The target was a MazF family transcriptional regulator from Ignavibacteriota, possibly a single domain of it.

Target sequence: MGAFTSGIVVLIPFPFSDLSQSKVRPALILAETKQNEYVLCQITSKAYSDSQAIEITNEDFQNGGLKKVSYVRTSKLFTGSGELFLSQAGELSNIKFNLIIDQIIQMFSSEKRKS

Starting antibody Fv, numbered sequentially along each chain: VH: QVQLQESGPGLVQPSQSLSITCTVSGFSLEQELDHWVRQSPGKGLEWLGVIVDDDWDVYNAAFISRLSISKDNSKSQVFFKMNSLQTNDTAIYFCVRSYYLLLSPTYWGQGTLVTVSA VL: DVLMTQTPLSLPVSLGDQASISCRSSQTLNRSFLFLLLEWYLQKPGQSPKLLIYKLSNRASGVPDRFSGSGSGTDFTLKISRVEAADLGVYYCFQTVGIPLTFGGGTKLEIK

Co-folded model of the target and the binder:
Amino acid sequence: MGAFTSGIVVLIPFPFSDLSQSKVRPALILAETKQNEYVLCQITSKAYSDSQAIEITNEDFQNGGLKKVSYVRTSKLFTGSGELFLSQAGELSNIKFNLIIDQIIQMFSSEKRKS
Amino acid sequence: QVQLQESGPGLVQPSQSLSITCTVSGFSLEQELDHWVRQSPGKGLEWLGVIVDDDWDVYNAAFISRLSISKDNSKSQVFFKMNSLQTNDTAIYFCVRSYYLLLSPTYWGQGTLVTVSA
Amino acid sequence: DVLMTQTPLSLPVSLGDQASISCRSSQTLNRSFLFLLLEWYLQKPGQSPKLLIYKLSNRASGVPDRFSGSGSGTDFTLKISRVEAADLGVYYCFQTVGIPLTFGGGTKLEIK
Repeated sequence: MGAFTSGIVVLIPFPFSDLSQSKVRPALILAETKQNEYVLCQITSKAYSDSQAIEITNEDFQNGGLKKVSYVRTSKLFTGSGELFLSQAGELSNIKFNLIIDQIIQMFSSEKRKS
Repeated sequence: QVQLQESGPGLVQPSQSLSITCTVSGFSLEQELDHWVRQSPGKGLEWLGVIVDDDWDVYNAAFISRLSISKDNSKSQVFFKMNSLQTNDTAIYFCVRSYYLLLSPTYWGQGTLVTVSA
Repeated sequence: DVLMTQTPLSLPVSLGDQASISCRSSQTLNRSFLFLLLEWYLQKPGQSPKLLIYKLSNRASGVPDRFSGSGSGTDFTLKISRVEAADLGVYYCFQTVGIPLTFGGGTKLEIK
């Protein structure tokens, strides 16, 4: 079966707006947590206020792509069902994806308790 | 009932740019998505791209370097621009609108023939 | 890219015959969600394509019940139980599972 794997960028309706007025946004799949459920990162067209955002360009895709220079918001994690995915827009290169994962890991590692 | 009407140049010379305006009328929901599709004898129906919202457009990789799609909701218009046309870009170009937040081409314009001739 | 292959390329029929059109995808279209992203369109001579079937088997508004879609995995079928003159034209399958969205090559339904 065609499953979504980590590193894939999907188009997803965001339920954060009015239930009758969802907006379609790209998002990066980071991991599958259980059958057809995923952890994702928000992708935005702007990153001016987020020093942790990672820029992606069309050259960072090994398949497909987004035309506009975009930003993976590594602090904007969420979970979603694959039932909500409208389509696969592309897949990031292993190098770029690993960079993103490393930054997320570092973010959590810095919060580890010392006691 | 949604209706779409393409307006384009008809004839274009090689290496020039193509611009097509799609005017949308009738009942419209804000979540509808606008696509461009072309049809040629050699390649059949080809999906070119979709504008997802004001900030994003997603394109067929074969066209990503020379295609842009935009829209102006206040005028109910969708715009298509493609650069560096060649003779094999001769086709009927359709604007298409998806029904609700689906990617399915539900409402089609009647199409505008664009001929690229040296 | 997901390649959609249609057979036959041309399907001559007599009016009243049953017609069957095949579409095969290069990748599985079934997912672990509530709908399959496979559709069928009819383009009559001189007209734009028109949606017939969406989500594998659901008829679009105004489409007669003699049209039916079915299939799973990589193999999909459109059936017309009794062909009428209004059914003549080119039929296309279409997938929205992955970008680029892709059409099949078409099957021309025509009178013998």

All structures were modeled, so every effect on binding described here is a prediction rather than a measurement.

## Candidate 1

This candidate carried methionine in place of VH Asp53 (CDR-H2) and tyrosine in place of VL Phe35 (CDR-L1). The starting design, the initial template, had no reliable pose from which to read contacts. Predicted affinity was essentially unchanged, and the template was kept. VH Met53 lay against target Lys23, while VL Tyr35 found no stable partner.

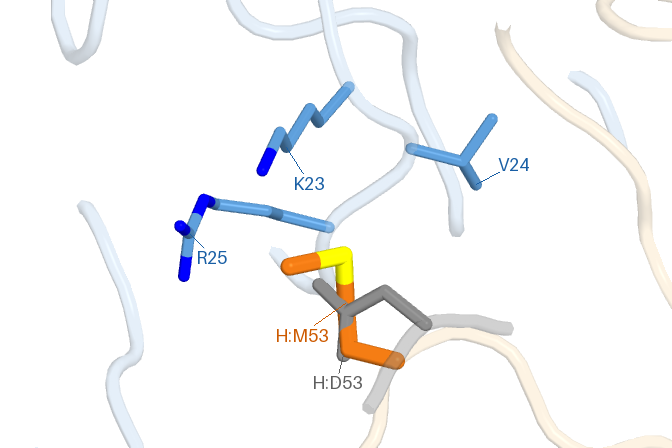
Methionine in place of VH Asp53 near target Lys23, Val24 and Arg25, with the old side chain gray, the new one orange and target residues blue. Only one of the repeated predictions is pictured each time, with dashes for its possible hydrogen bonds; only those that persist from model to model count as bonds in the text.

## Candidate 2

CDR-H2 received glutamate in place of VH Asp54 and phenylalanine in place of VH Trp56, neither original having assignable contacts. Predicted affinity increased, and this became the template. The VH Glu54 backbone hydrogen-bonded to target Lys68, and VH Phe56 packed against target Leu11, Val24, Arg25 and Pro26. The smaller ring may have suited this largely nonpolar patch, although the replacements were not tested separately.

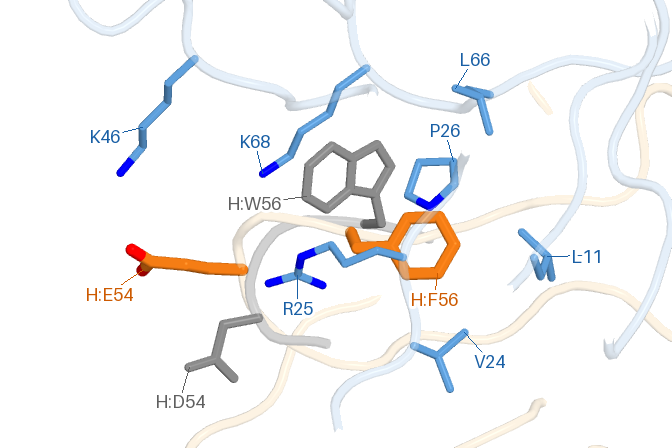
Phenylalanine in place of VH Trp56 and glutamate in place of VH Asp54, with target Leu11, Val24, Arg25, Pro26 and Lys68.

## Candidate 3

Tyrosine was introduced in place of VL Phe33, which rested on target Glu83, and glutamate in place of VL Leu101 (CDR-L3), which grazed target Ser87. The pair was predicted to be severely damaging. No reliable pose remained. A charge at a nonpolar position beside the interface may have been costly, but the added hydroxyl could also have contributed.

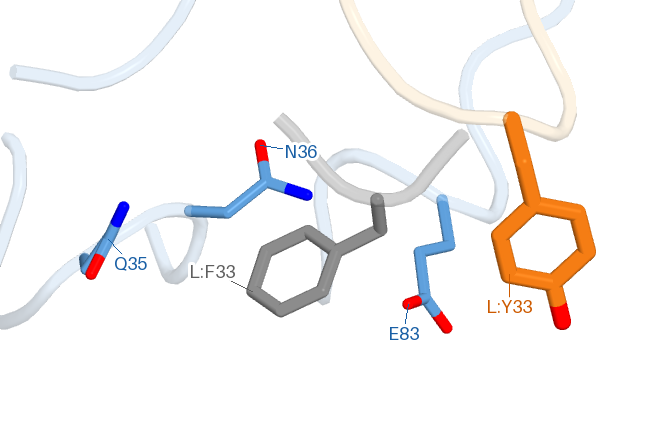
Tyrosine in place of VL Phe33, overlaid on the template's pose near target Gln35, Asn36 and Glu83.

## Candidate 4

The sole replacement was aspartate in place of VL Thr96 (CDR-L3), whose backbone hydrogen-bonded to target Ser87. Predicted affinity decreased, and the pose became uncertain. Because the original contact used the main chain, threonine probably mattered indirectly, by supporting the loop's shape.

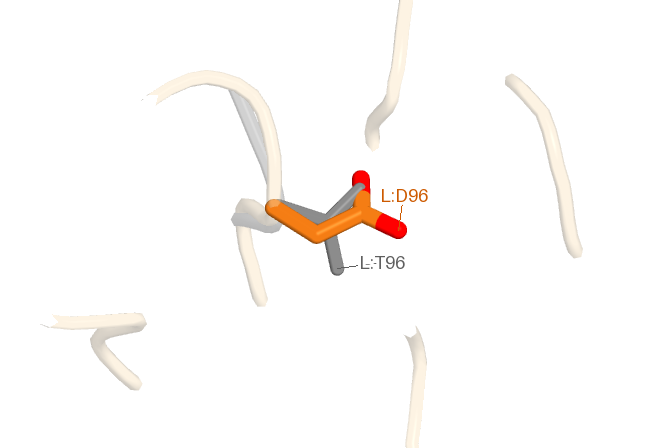
Aspartate in place of VL Thr96, with no target residue close enough to be drawn.

## Candidate 5

Aspartate in place of VH Glu54, the backbone partner of target Lys68, was combined with isoleucine in place of VL Phe33, which contacted target Glu83. These were predicted to be tolerated, without displacing the template. VH Asp54 kept the hydrogen bond, and VL Ser32 took over the Glu83 contact. This suggested that phenylalanine at VH 56 had mattered more than glutamate in candidate 2.

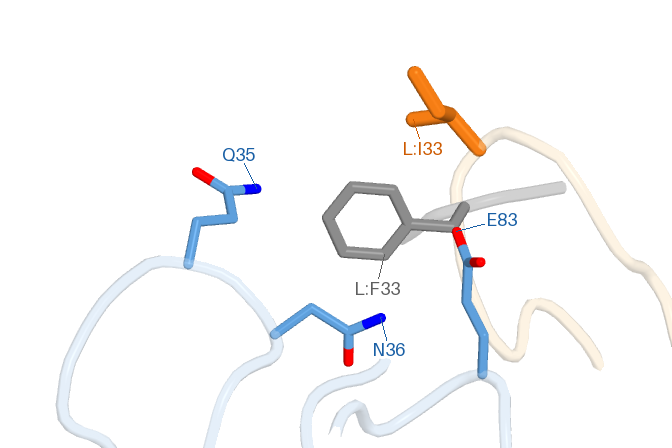
Isoleucine in place of VL Phe33, near target Gln35, Asn36 and Glu83.

## Candidate 6

Methionine stood in place of VH Phe56, the ring on target Leu11 and Val24 to Pro26, and leucine in place of VL Phe33, beside target Glu83. Predicted affinity held steady, as did the template. VH Met56 shifted to target Pro26, Thr44 and Ser45, and VL Leu33 made no lasting contact. CDR-H2 lost polar bonds to target Ser45, Lys46 and Lys68, which new packing, including VH Leu103 on target Ser87, perhaps offset.

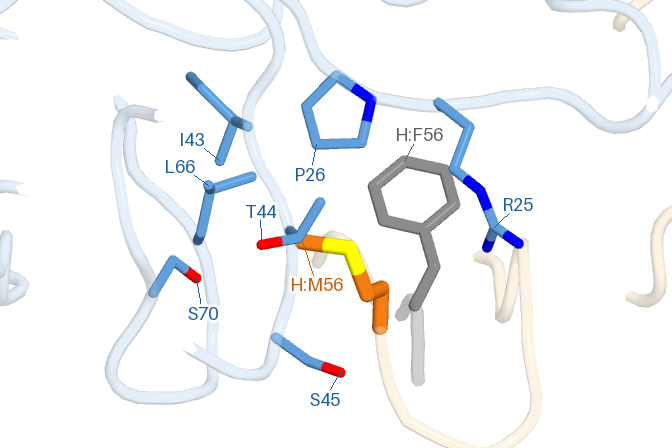
Methionine in place of VH Phe56, near target Arg25, Pro26, Thr44 and Ser45.

## Candidate 7

This candidate had threonine in place of VH Glu54, bonded to target Lys68, and proline in place of VH Asp57, packed against target Lys67. Predicted affinity decreased sharply, leaving no credible pose. Two negative charges had been removed beside a lysine-rich target loop, and proline may also have distorted CDR-H2.

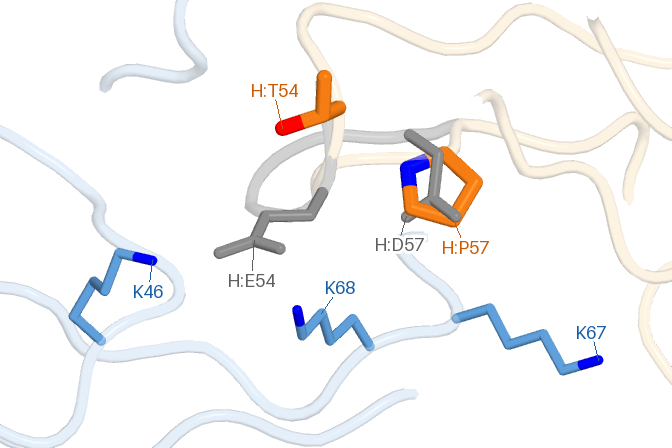
Proline in place of VH Asp57 and threonine in place of VH Glu54, with target Lys46, Lys67 and Lys68.

## Candidate 8

Phenylalanine was tried in place of VH Tyr100 (CDR-H3), which hydrogen-bonded to the target Ser22 backbone, with arginine in place of VL Phe33, next to target Glu83. The combination was predicted to be tolerated but was not adopted. VH Phe100 only brushed target Ser22 to Val24, VL Arg33 formed no stable salt bridge, and CDR-H2 contacts rearranged. Neither the hydroxyl at VH 100 nor the ring at VL 33 appeared essential.

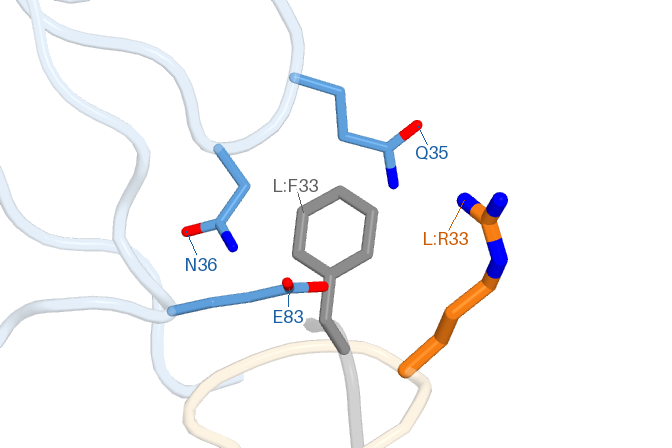
Arginine in place of VL Phe33, near target Gln35, Asn36 and Glu83.

## Candidate 9

CDR-H3 received methionine in place of VH Leu103, which packed against target Leu86. With predicted affinity about the same, the template stayed. The longer side chain also reached target Leu11 and Ser87, but VL Phe33 left target Glu83 and VL Gly98 lost its bond to Ser87. Gains and losses apparently balanced.

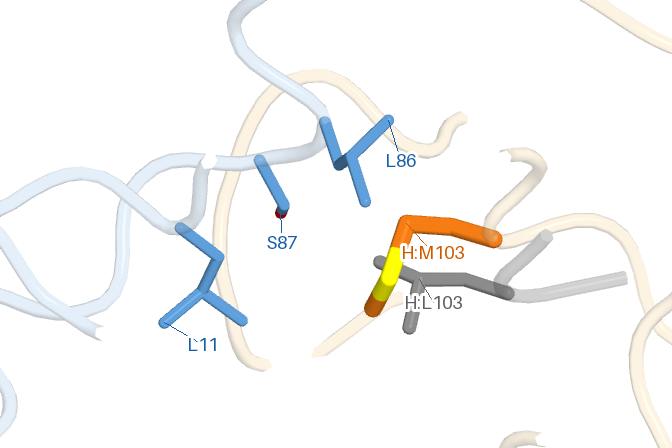
Methionine in place of VH Leu103, with target Leu11, Leu86 and Ser87.

## Candidate 10

Asparagine in place of VL Thr96 accompanied serine in place of VL Gly98; both originals hydrogen-bonded to target Ser87 through their backbones. The change was predicted to be damaging. Both bonds persisted, and only the packing of VH Phe56 on target Val24 was lost, so the contacts explained little. Strain in CDR-L3 was one possibility.

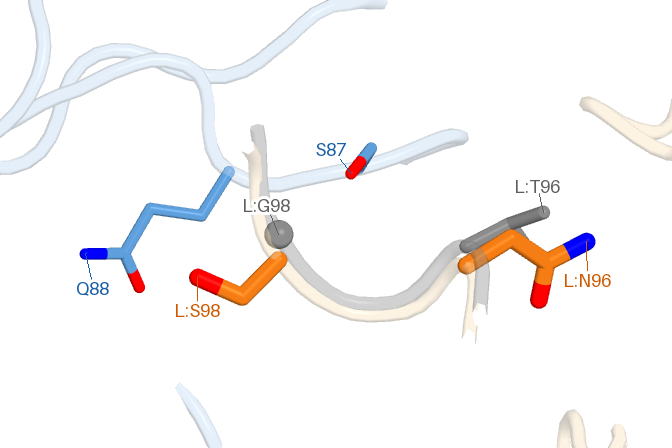
Asparagine in place of VL Thr96 and serine in place of VL Gly98, with target Ser87 and Gln88.

## Candidate 11

The replacements were proline in place of VL Thr96, bonded to target Ser87, and tyrosine in place of VL Ile99, which paired backbones with target Gln88 and packed against Gln88 and Ala89. A large decrease in predicted affinity followed, and the pose was no longer dependable. Proline's rigidity or tyrosine's bulk could have pulled CDR-L3 off this target strand.

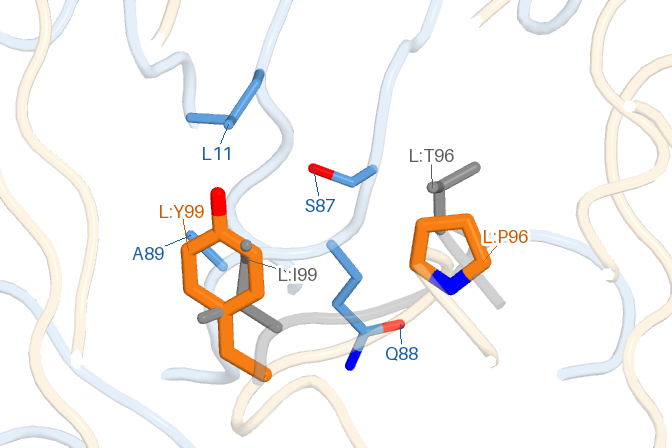
Tyrosine in place of VL Ile99 and proline in place of VL Thr96, with target Leu11, Ser87, Gln88 and Ala89.

## Candidate 12

Tyrosine was introduced in place of VL Leu37 (CDR-L1), which scarcely reached target Leu86, and methionine in place of VL Val97, whose backbone bonded to target Ser87 and Gln88. Predicted affinity increased greatly, making this the template. VL Tyr37 packed against target Phe4 and hydrogen-bonded to the target Phe85 backbone, while VL Met97 kept both main-chain bonds. VL Phe35 settled on target Gly82 and Glu83, although VL Phe33 left Glu83 and VH Phe56 left target Arg25. Tyrosine's ring and hydroxyl offered a plausible explanation, but neither replacement was isolated.

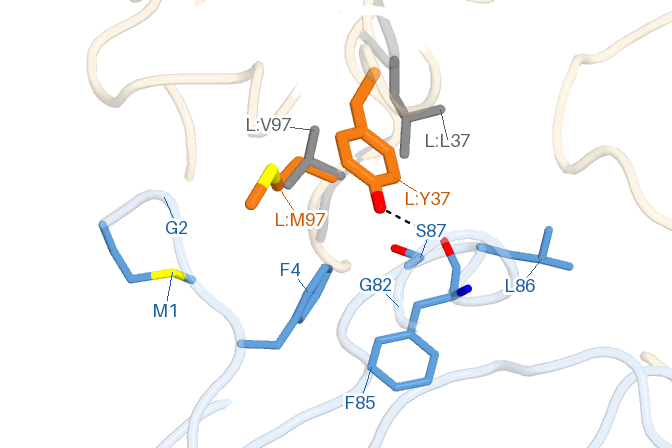
Methionine in place of VL Val97 and tyrosine in place of VL Leu37, with target Phe4, Phe85, Leu86 and Ser87.

## Candidate 13

Methionine in place of VH Phe56, then on target Leu11 and Pro26, was paired with alanine in place of VH Leu103, on target Leu86 and Ser87. Together they were predicted to be damaging. VH Met56 touched target Pro26 and Ser45, VH Ala103 had no consistent contact, and VH Asp53 lost its salt bridge to target Lys23. Since methionine at VH 56 had been tolerated earlier, the shortened side chain at VH 103 was the likelier cause.

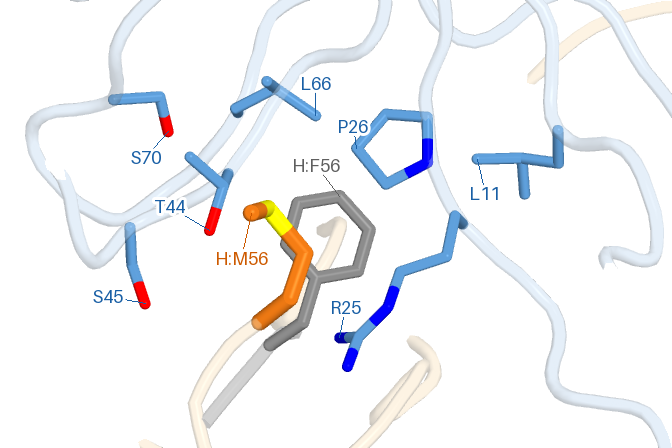
Methionine in place of VH Phe56, near target Leu11, Pro26, Thr44 and Ser45.

## Candidate 14

Isoleucine appeared both in place of VH Asp53, salt-bridged to target Lys23 and Arg25, and in place of VL Met97, backbone-bonded to target Ser87 and Gln88. Predicted affinity decreased. VH Ile53 merely rested on Lys23, VL Ile97 kept only the Gln88 bond, and neighboring CDR-H2 contacts shifted. Either polar loss could have been responsible; removing VH Asp53 had been neutral in candidate 1, but that template lacked a settled pose.

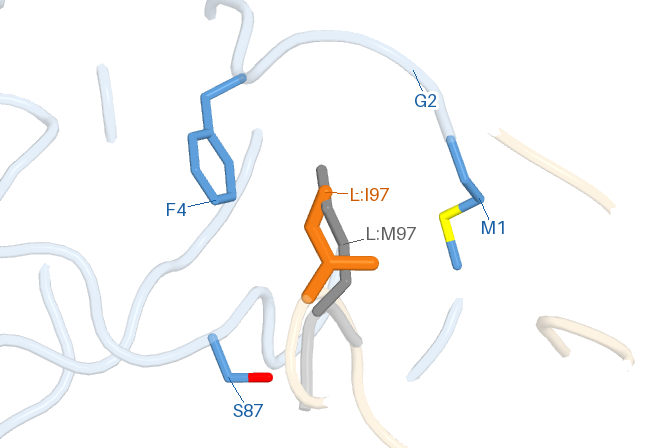
Isoleucine in place of VL Met97, near target Met1, Gly2, Phe4 and Ser87.

## Candidate 15

CDR-L1 received histidine in place of VL Arg31, which lay across target Gly2, Ala3 and Phe4 and hydrogen-bonded to target Asn36 and Tyr38. The replacement was predicted to be advantageous and was adopted. VL His31 retained the Phe4 packing and both hydrogen bonds, and VH Phe56 regained target Arg25. The compact ring may have made these key contacts with less flexibility to lose.

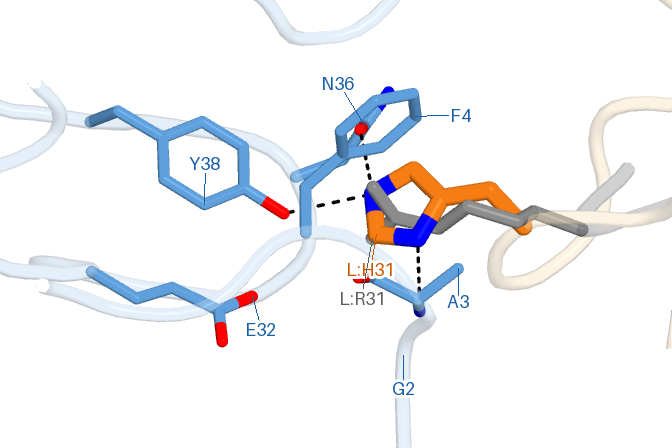
Histidine in place of VL Arg31, with target Gly2, Ala3, Phe4, Asn36 and Tyr38.

## Final design and target preferences

Candidate 15 was the best overall, with a confidently modeled interface and much higher predicted affinity than the starting design. It carried VH Glu54 and Phe56, and VL His31, Tyr37 and Met97.

Final sequence: VH: QVQLQESGPGLVQPSQSLSITCTVSGFSLEQELDHWVRQSPGKGLEWLGVIVDEDFDVYNAAFISRLSISKDNSKSQVFFKMNSLQTNDTAIYFCVRSYYLLLSPTYWGQGTLVTVSA VL: DVLMTQTPLSLPVSLGDQASISCRSSQTLNHSFLFLYLEWYLQKPGQSPKLLIYKLSNRASGVPDRFSGSGSGTDFTLKISRVEAADLGVYYCFQTMGIPLTFGGGTKLEIK

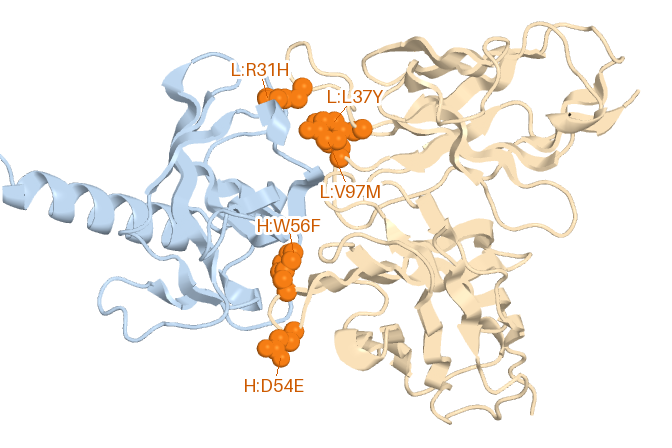
The final complex, with the target pale blue, the binder pale orange and side chains that differ from the start as orange spheres.

On VH, the predictions favored acidic residues at 53 to 55, facing target Lys23, Arg25, Lys46 and Lys68. They also favored phenylalanine at 56, on target Leu11 and Val24 to Pro26, and leucine or methionine at 103, on target Leu86.

On VL, they favored histidine at 31 and tyrosine at 37, both packing against target Phe4 while forming hydrogen bonds. The preferred CDR-L3 had Thr96, Met97, Gly98 and Ile99, with its backbone bonded to target Ser87 and Gln88. VL 33 accepted varied side chains.

The predictions argued against replacing VL Thr96 and, less certainly because these changes came in pairs, against proline in either CDR-H2 or CDR-L3, removing CDR-H2 acids, shrinking VH 103, enlarging VL 99 or placing a negative charge at VL 101.